# Substitutions in a minibinder against a Fusarium Y3-like protein

The target was the glycan binding protein Y3-like domain-containing protein from Fusarium.

Target sequence: MYFATTFASLVVLAGSAAAGCHGSGITWPGGYHVFVAEAENECRRGRFTGTFGPNEEKYACVQYGNGVKLEFRVKNQNGGASFDLNDDDCLKELRKDIEGCPRGGNHQQSGWYFSADPNEGRC

Starting binder sequence: LPDSDLTLDERMREQAMRQLAEQIARFGPNSKAAKKIAKKLKAAKKAKKGKFSAQQLAYLLQQLQKEQQQ

Predicted complex (target, then binder):
């Protein structure tokens, strides 16, 4: 009667070595969707966007419930130039560390460092 | 309005090129700093078959800034 979606789920394991996913620690509580929304909020409110000076890192801690904190970091790793990061690039890159890393992770892209990490505790 | 279909690397390259052009204009195209940067760009382009990456351009900006401080 109703459609059963066939899963032509395909092999995506070949690329996991490029991302710096954490191998231990807590997972995203309740799945990753809330945390993508939190990353989007931080990006669109300007926490991780606009001008970053050479080697400048910006950090945010978002409290999730009573015992989990979400730690976000974004850094311009270029030592010779200031760069502007827009909201969409901020979110696109932070999503990789959330959706691609069950326990959070980090990666580098185009001279930028991005990190999203769930940790026990409070901000 | 910025071109919304650019990749992160393309946006960074555009910003780096803009900053490089701004620095060259500030010093004048015939200055020692501008000529040195132009020579480095020519050498890098000759050694590579493509556009400079944002990181390569940022490195050139860093070198220009260091020479400016001397």
């Amino acid at each position: 009667m109703y459609f059963a979606t066939t899963f032509a789920s395909l092999v995506v394991l070949a690329g996991s070595a490029a991302a710096g996913c954490h191998g231990s620690g807590i997972t995203w509580p309740g799945g990753y969707h809330v945390f993508v929304a939190e990353a989007e909020n931080e990006c669109r409110r300007g926490r991780f966007t606009g001008t970053f000076g050479p080697n400048e890192e910006k950090y945010a801690c978002v409290q999730y419930g009573n015992g989990v904190k979400l730690e976000f970091r974004v850094k311009n790793q270029n030592g010779g130039a200031s760069f502007d990061l827009n909201d969409d690039d901020c979110l696109k890159e932070l999503r990789k560390d959330i959706e691609g890393c069950p326990r959070g992770g980090n990666h580098q892209q185009s001279g930028w460092y991005f990190s999203a990490d769930p940790n026990e505790g409070r901000c | 309005l910025p071109d919304s279909d650019l990749t992160l690397d393309e946006r960074m390259r555009e910003q780096a090129m803009r900053q490089l052009a701004e620095q060259i204009a500030r010093f004048g195209p015939n200055s020692k700093a501008a000529k040195k940067i132009a020579k480095k760009l020519k050498a890098a382009k000759k050694a590579k078959k493509g556009k400079f990456s944002a990181q390569q351009l940022a490195y050139l900006l860093q070198q220009l800034q260091k020479e400016q401080q001397q």

Every structure and binding effect described here was predicted by computation, not measured.

## Step 1: L8N, Q15F, Q19E

In the binder's first helix, L8 lay against target D89, E93, Q109, S110, W112 and F114. Binder Q15 touched target F83 and hydrogen-bonded to the D84 backbone, while binder Q19 bonded to the target S82 backbone.

For these substitutions, predicted binding was far lower, and the starting design remained the parent sequence. The variant could not be placed reliably. Losing a hydrophobic anchor and backbone hydrogen bonds together was a plausible cause.

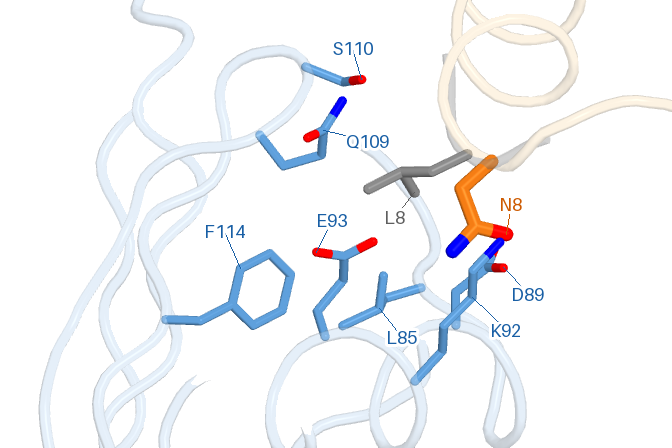
L8N, overlaid on the earlier pose, with the old side chain gray, the new one orange and target L85, D89, K92, E93, Q109, S110 and F114 blue. Throughout, dashed lines are the polar contacts of just the one model drawn; the description keeps to bonds found in a majority of the models.

## Step 2: L8R, D9I, Q55M

Binder L8 occupied the pocket around target W112 and F114, and its neighbor D9 grazed target S110. In the binder's third helix, Q55 rested on target S110 and G111.

Predicted affinity following these substitutions decreased sharply relative to the parent sequence, and no dependable binding mode emerged. Despite the target's nearby acids, arginine probably suited the aromatic pocket poorly, though the other substitutions may have contributed.

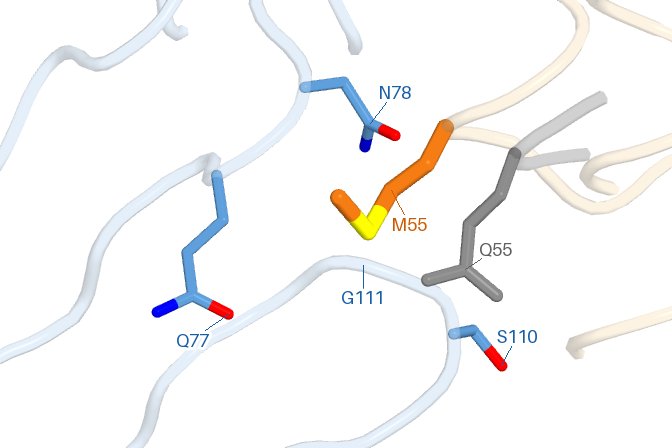
Q55M, overlaid on the earlier pose, near target Q77, N78, S110 and G111.

## Step 3: L8F

This step changed only binder L8, which sat against target W112, F114 and the polar residues around them.

Modelled engagement of the target by the L8F variant intensified, and it became the parent sequence. F8 kept leucine's contacts and also reached target L85. Binder D9 gained hydrogen bonds to target Q109 and S110, and binder Q19 met target A81, although binder A58 lost target F83. The larger, flat ring likely filled the pocket better and suited its aromatic lining.

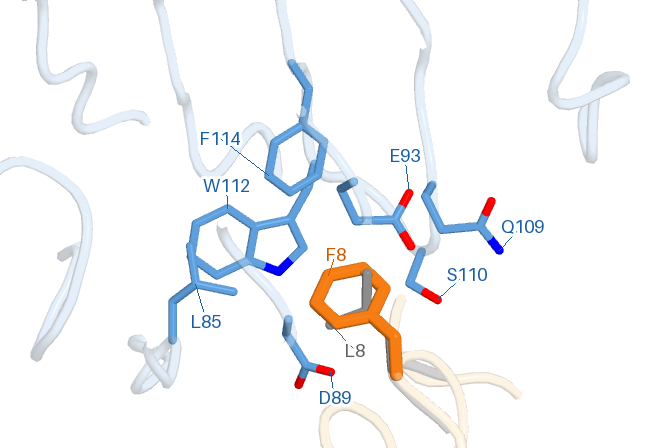
L8F, with the old binder overlaid on the new pose, among target L85, D89, E93, Q109, S110, W112 and F114.

## Step 4: Q15D, A54G, A58G

Binder Q15 held target F83 and the D84 backbone. In the third helix, binder A54 brushed target N78, F83 and S110, and binder A58 touched target N78.

Taken together, these substitutions hurt predicted binding badly, leaving no trustworthy pose. Aspartate may have been too short to replace glutamine, and it lacks the amide's hydrogen-bond donor. The glycines may also have loosened the helix.

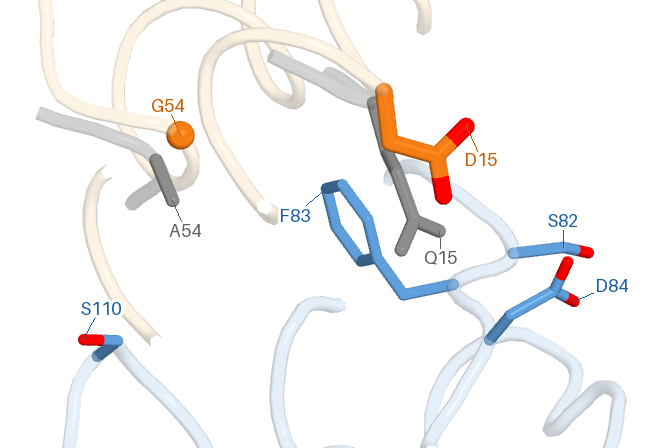
Q15D and A54G beside target S82, F83, D84 and S110.

## Step 5: F8Q, Q19L, Y59L

Binder F8 filled the pocket, binder Q19 touched target A81 and bonded to the S82 backbone, and binder Y59 had no lasting contact.

When the binder carried these substitutions, its predicted affinity fell steeply, and its position became uncertain. The likeliest explanation was mismatched chemistry at both contact sites: a polar amide in the aromatic pocket, and a leucine where a side chain had been hydrogen bonding.

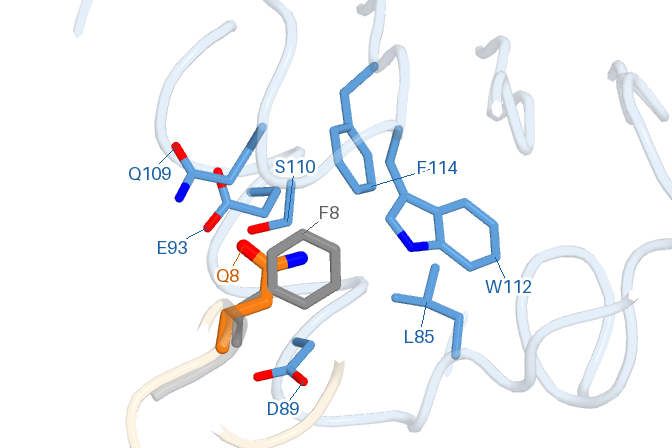
F8Q among target L85, D89, E93, Q109, S110, W112 and F114.

## Step 6: S4G, D9E, E22A

Binder D9 hydrogen-bonded to target Q109 and S110. Binder S4, in a loop, and E22, in the first helix, did not consistently touch the target.

Computationally, this variant bound comparably to the parent sequence, and it was not carried forward. E9 kept the bond to target S110 but not to Q109, which suggested that the Q109 bond mattered little.

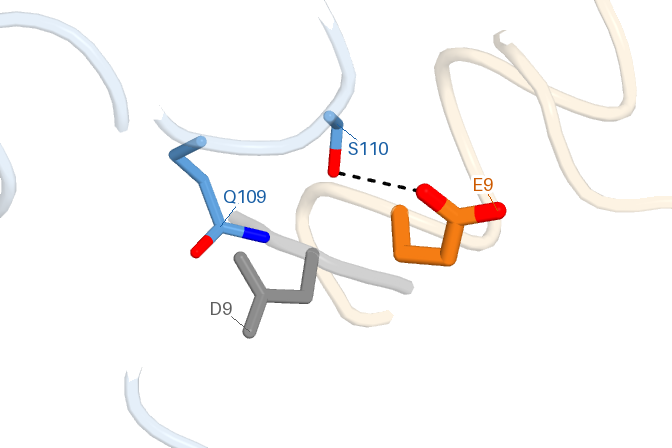
D9E beside target Q109 and S110.

## Step 7: F8M, Q56K, L60G

Binder F8 reached across the pocket to target L85, whereas binder Q56 and L60, in the third helix, had no regular target partners.

For this set, computed binding was lower. M8 still touched target D89, S110, W112 and F114 but missed L85, E93 and Q109. The binder gained a D9 backbone bond to target S110 and an A58 contact with target F83. Methionine seemed hydrophobic enough to hold the pose while filling the pocket less well, although glycine in the helix could also have cost something.

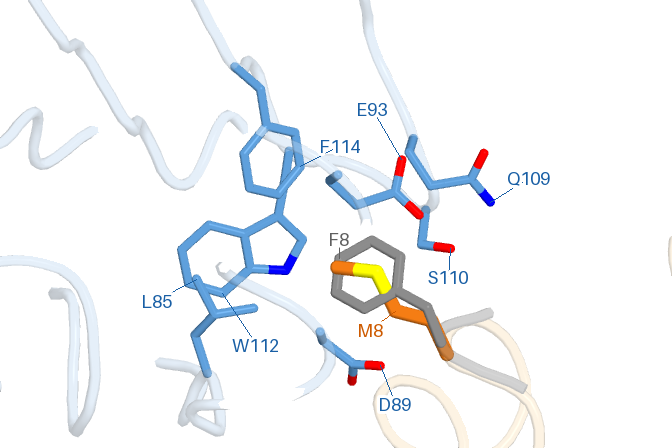
F8M among target L85, D89, E93, Q109, S110, W112 and F114.

## Step 8: L61F

Binder L61, in the third helix, leaned on A81 in a target loop.

Following L61F, predicted affinity decreased relative to the parent sequence. The ring only skimmed target G80 and A81. Binder A58 gained target F83, but binder Q19 lost target A81, binder Q62 lost target G79, and binder Q65 lost its bond to the target G80 backbone. Phenylalanine was probably too bulky to let this loop lie close.

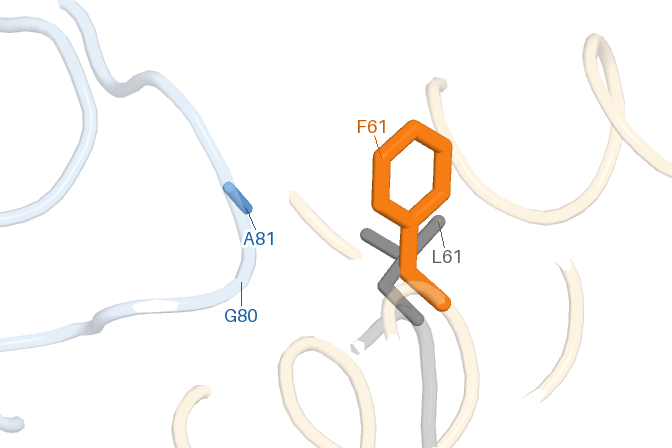
L61F beside target G80 and A81.

## Step 9: F8N, Q55N, L60V

Binder F8 sat against target L85, W112 and F114, binder Q55 touched target S110 and G111, and binder L60 made no persistent contact.

Predicted engagement by this variant waned drastically, and no clear pose remained. As in steps 1, 2 and 5, a polar residue at position 8 accompanied a large loss. That pattern pointed to the pocket, although none of those substitutions was tried alone.

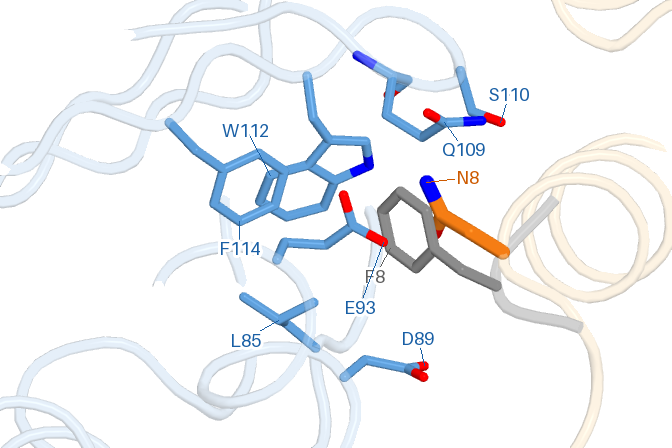
F8N, overlaid on the earlier pose, among target L85, D89, E93, Q109, S110, W112 and F114.

## Step 10: Q15E, Q56R, A58I

Binder Q15 touched target F83 and bonded to the D84 backbone, binder A58 met target N78, and binder Q56 had no stable partner.

As for the outcome, this trio hurt predicted binding severely. E15 kept only target F83, while I58 touched target N78, G80 and F83. Binder Q19, Q62 and Q65 lost the same loop contacts as in step 8. Glutamate cannot donate a hydrogen bond and may have been repelled by target D84, while branched isoleucine may have crowded the loop.

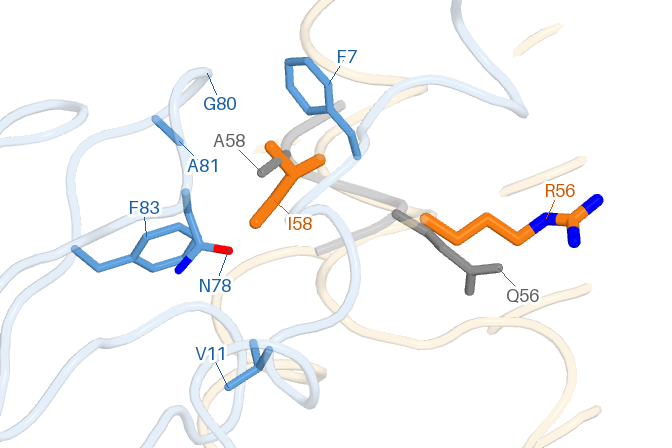
A58I and Q56R with target F7, V11, N78, G80, A81 and F83.

## Step 11: A58Q

The small side chain of binder A58 rested against target N78.

With A58Q in the binder, expected affinity fell a long way. Q58 hydrogen-bonded to target N78 and touched F83, but the pose shifted. Binder D9 lost its bond to target Q109, and binder Q19 and Q62 lost target A81 and G79, respectively. In this background, accommodating the longer side chain apparently cost more than its new contacts returned.

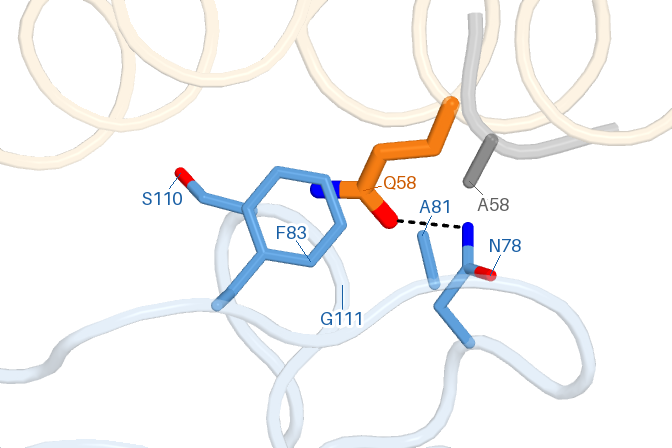
A58Q near target N78, A81, F83, S110 and G111.

## Step 12: N30K, K35R, K36R

Binder N30, in the first helix, and K35 and K36, in the second, made no sustained contact with the target.

Computationally, the variant bound favorably compared with the parent sequence and replaced it. The new residues did not engage the target either, so contacts did not explain the gain. An effect on the binder's fold or overall charge was possible.

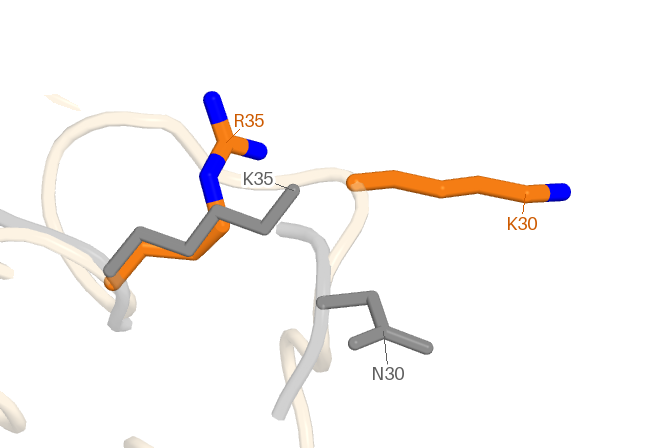
N30K and K35R, with the old binder overlaid on the new pose and no target residue close enough to draw.

## Step 13: A33L, A58Q, Q65I

Binder A33, in the second helix, lay outside the interface. Binder A58 touched target N78, and binder Q65 now only grazed target G80.

For this combination, predicted binding was higher, and it became the parent sequence. Q58 bonded through its own backbone to target N78, touched F83 and hydrogen-bonded to the S110 backbone. I65 settled on target G80 and A81, and binder A54 on target S110. Binder D9 lost its bond to target Q109, and binder Q19 lost its packing against target A81 and S82 while keeping its hydrogen bond.

Since A58Q alone had fared badly, its effect apparently depended on context. Isoleucine may have steadied the helix on the target loop and let glutamine sit differently, but no substitution could be credited individually.

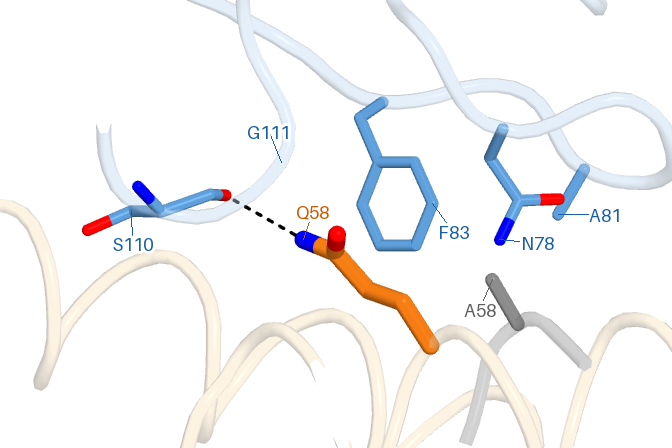
A58Q with target N78, A81, F83, S110 and G111.

## Step 14: F8Y, A54G, Q62N

Binder F8 occupied the pocket, while binder A54 and Q62 touched target S110 and G79, respectively.

Against the parent sequence, modelled affinity following these substitutions decreased greatly, with no reliable placement. Tyrosine's hydroxyl may have been hard to bury in the pocket, though shortening both third-helix side chains could also have been responsible.

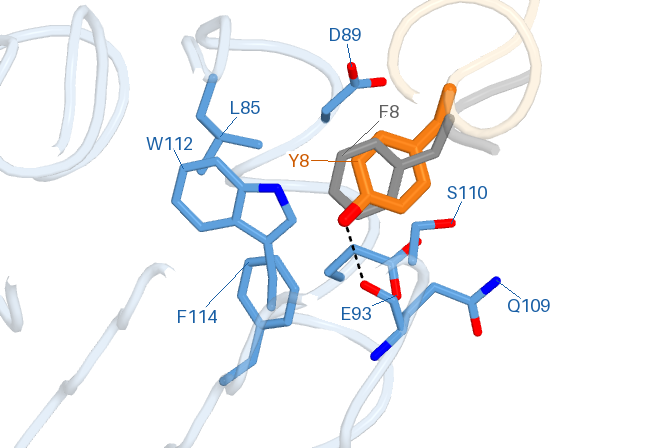
F8Y among target L85, D89, E93, Q109, S110, W112 and F114.

## Step 15: E22A, K51A, Q55K

Binder E22 and loop residue K51 had no regular contacts, and binder Q55 by now only brushed target S110 and G111.

Predicted engagement by this variant persisted about unchanged, and the parent sequence stayed. K55 lightly touched target Q108, and binder M12 lost target F83. The substituted positions seemed too peripheral to matter much.

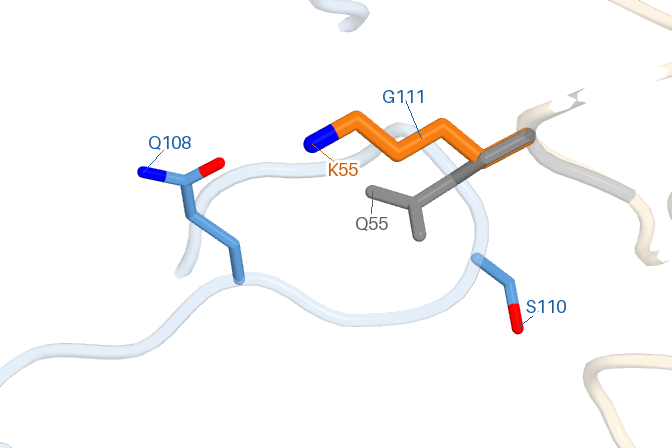
Q55K near target Q108, S110 and G111.

## Step 16: Q55K

This step isolated the change at binder Q55, which lay loosely against target S110 and G111.

On its own, Q55K did not appreciably change predicted binding and was not kept. K55 rested on target S110, while binder M12 again lost target F83. The gain and loss may have offset each other, or both may have been minor.

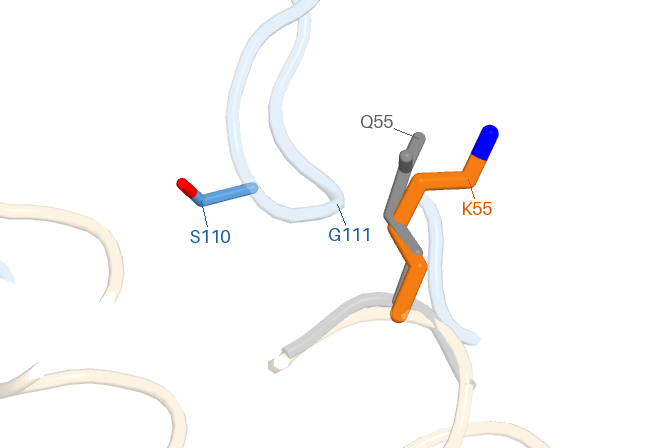
Q55K beside target S110 and G111.

## Step 17: R11V, A16D, Q19I

Along the first helix, binder R11 formed a salt bridge with target D89, binder A16 touched target F83, and binder Q19 bonded to the target S82 backbone.

Once the binder carried these substitutions, its computed affinity fell sharply, and no convincing pose was found. Valine and isoleucine side chains cannot make those polar interactions, and aspartate placed a charge where an aromatic ring had rested. Any of these could have caused the loss.

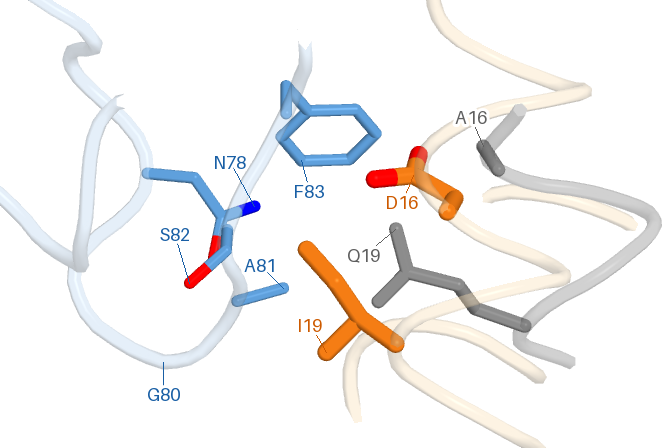
Q19I and A16D, overlaid on the earlier pose, near target N78, G80, A81, S82 and F83.

## Step 18: K51A

Binder K51 sat in a loop without a consistent target partner.

Computationally, the K51A binder bound about as well as the parent sequence, which was retained. Alanine made no lasting contact either, so the lysine appeared dispensable.

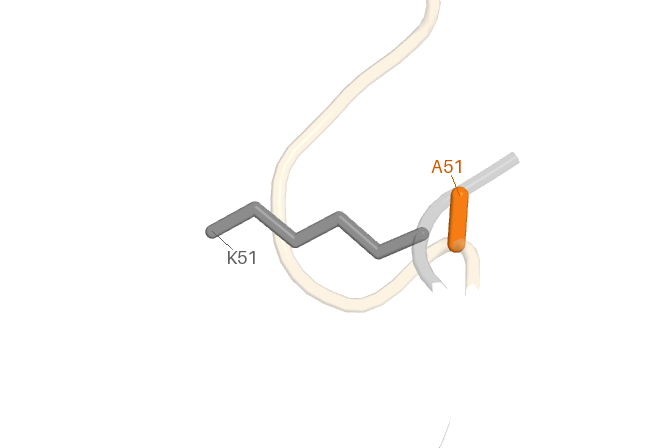
K51A, with no target residue close enough to draw.

## Step 19: A16L

The methyl group of binder A16 lay against target F83.

For A16L, predicted binding was much lower, and the binder had no well-defined position. Leucine is hydrophobic and favors helices, so size was the likely problem: there seemed to be little room beside target F83.

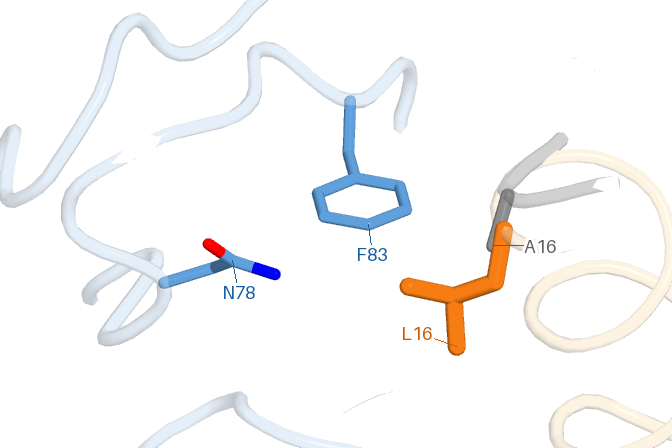
A16L beside target N78 and F83.

## The final design and what the target wants

The best design came from step 13 and carried L8F, N30K, A33L, K35R, K36R, A58Q and Q65I. Its predicted binding was far better than the starting design's, and its interface was modelled with confidence.

Final binder sequence: LPDSDLTFDERMREQAMRQLAEQIARFGPKSKLARRIAKKLKAAKKAKKGKFSAQQLQYLLQQLIKEQQQ

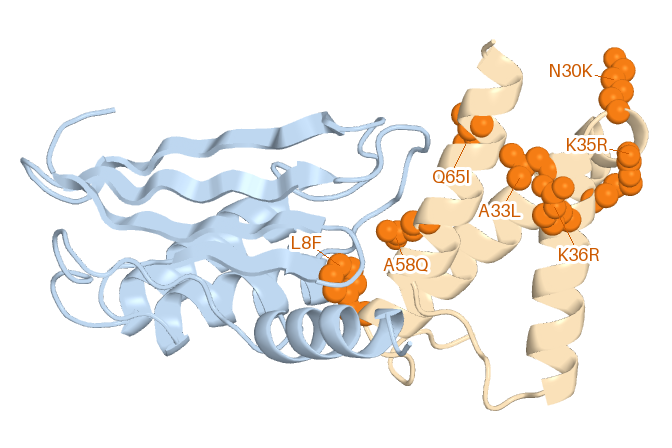
The final complex, with the target pale blue, the binder pale orange and side chains that differ from the start as orange spheres.

The predictions favored a hydrophobic anchor at binder position 8, in the pocket around target L85, W112 and F114. Phenylalanine did best, leucine and methionine held a pose, and every variant with asparagine, glutamine, arginine or tyrosine there lost it, always alongside other substitutions.

Around target F83, the favored design placed binder M12, Q15 and a small A16. It kept neutral amides at binder 15 and 19 for the target D84 and S82 backbones, binder R11 for target D89, and an acid at binder 9 for target S110.

On the third helix, the predictions favored binder A54 against target S110, and binder L61, Q62 and I65 along the target loop from G79 to A81. Binder Q58 was favored only in combination. Changes at binder 4, 22, 51 and 55 appeared to matter little. The predictions argued against extra bulk at binder 16 or 61 and, less directly, against acids at 15 or 16, hydrophobic replacements at 19, and glycine in the third helix.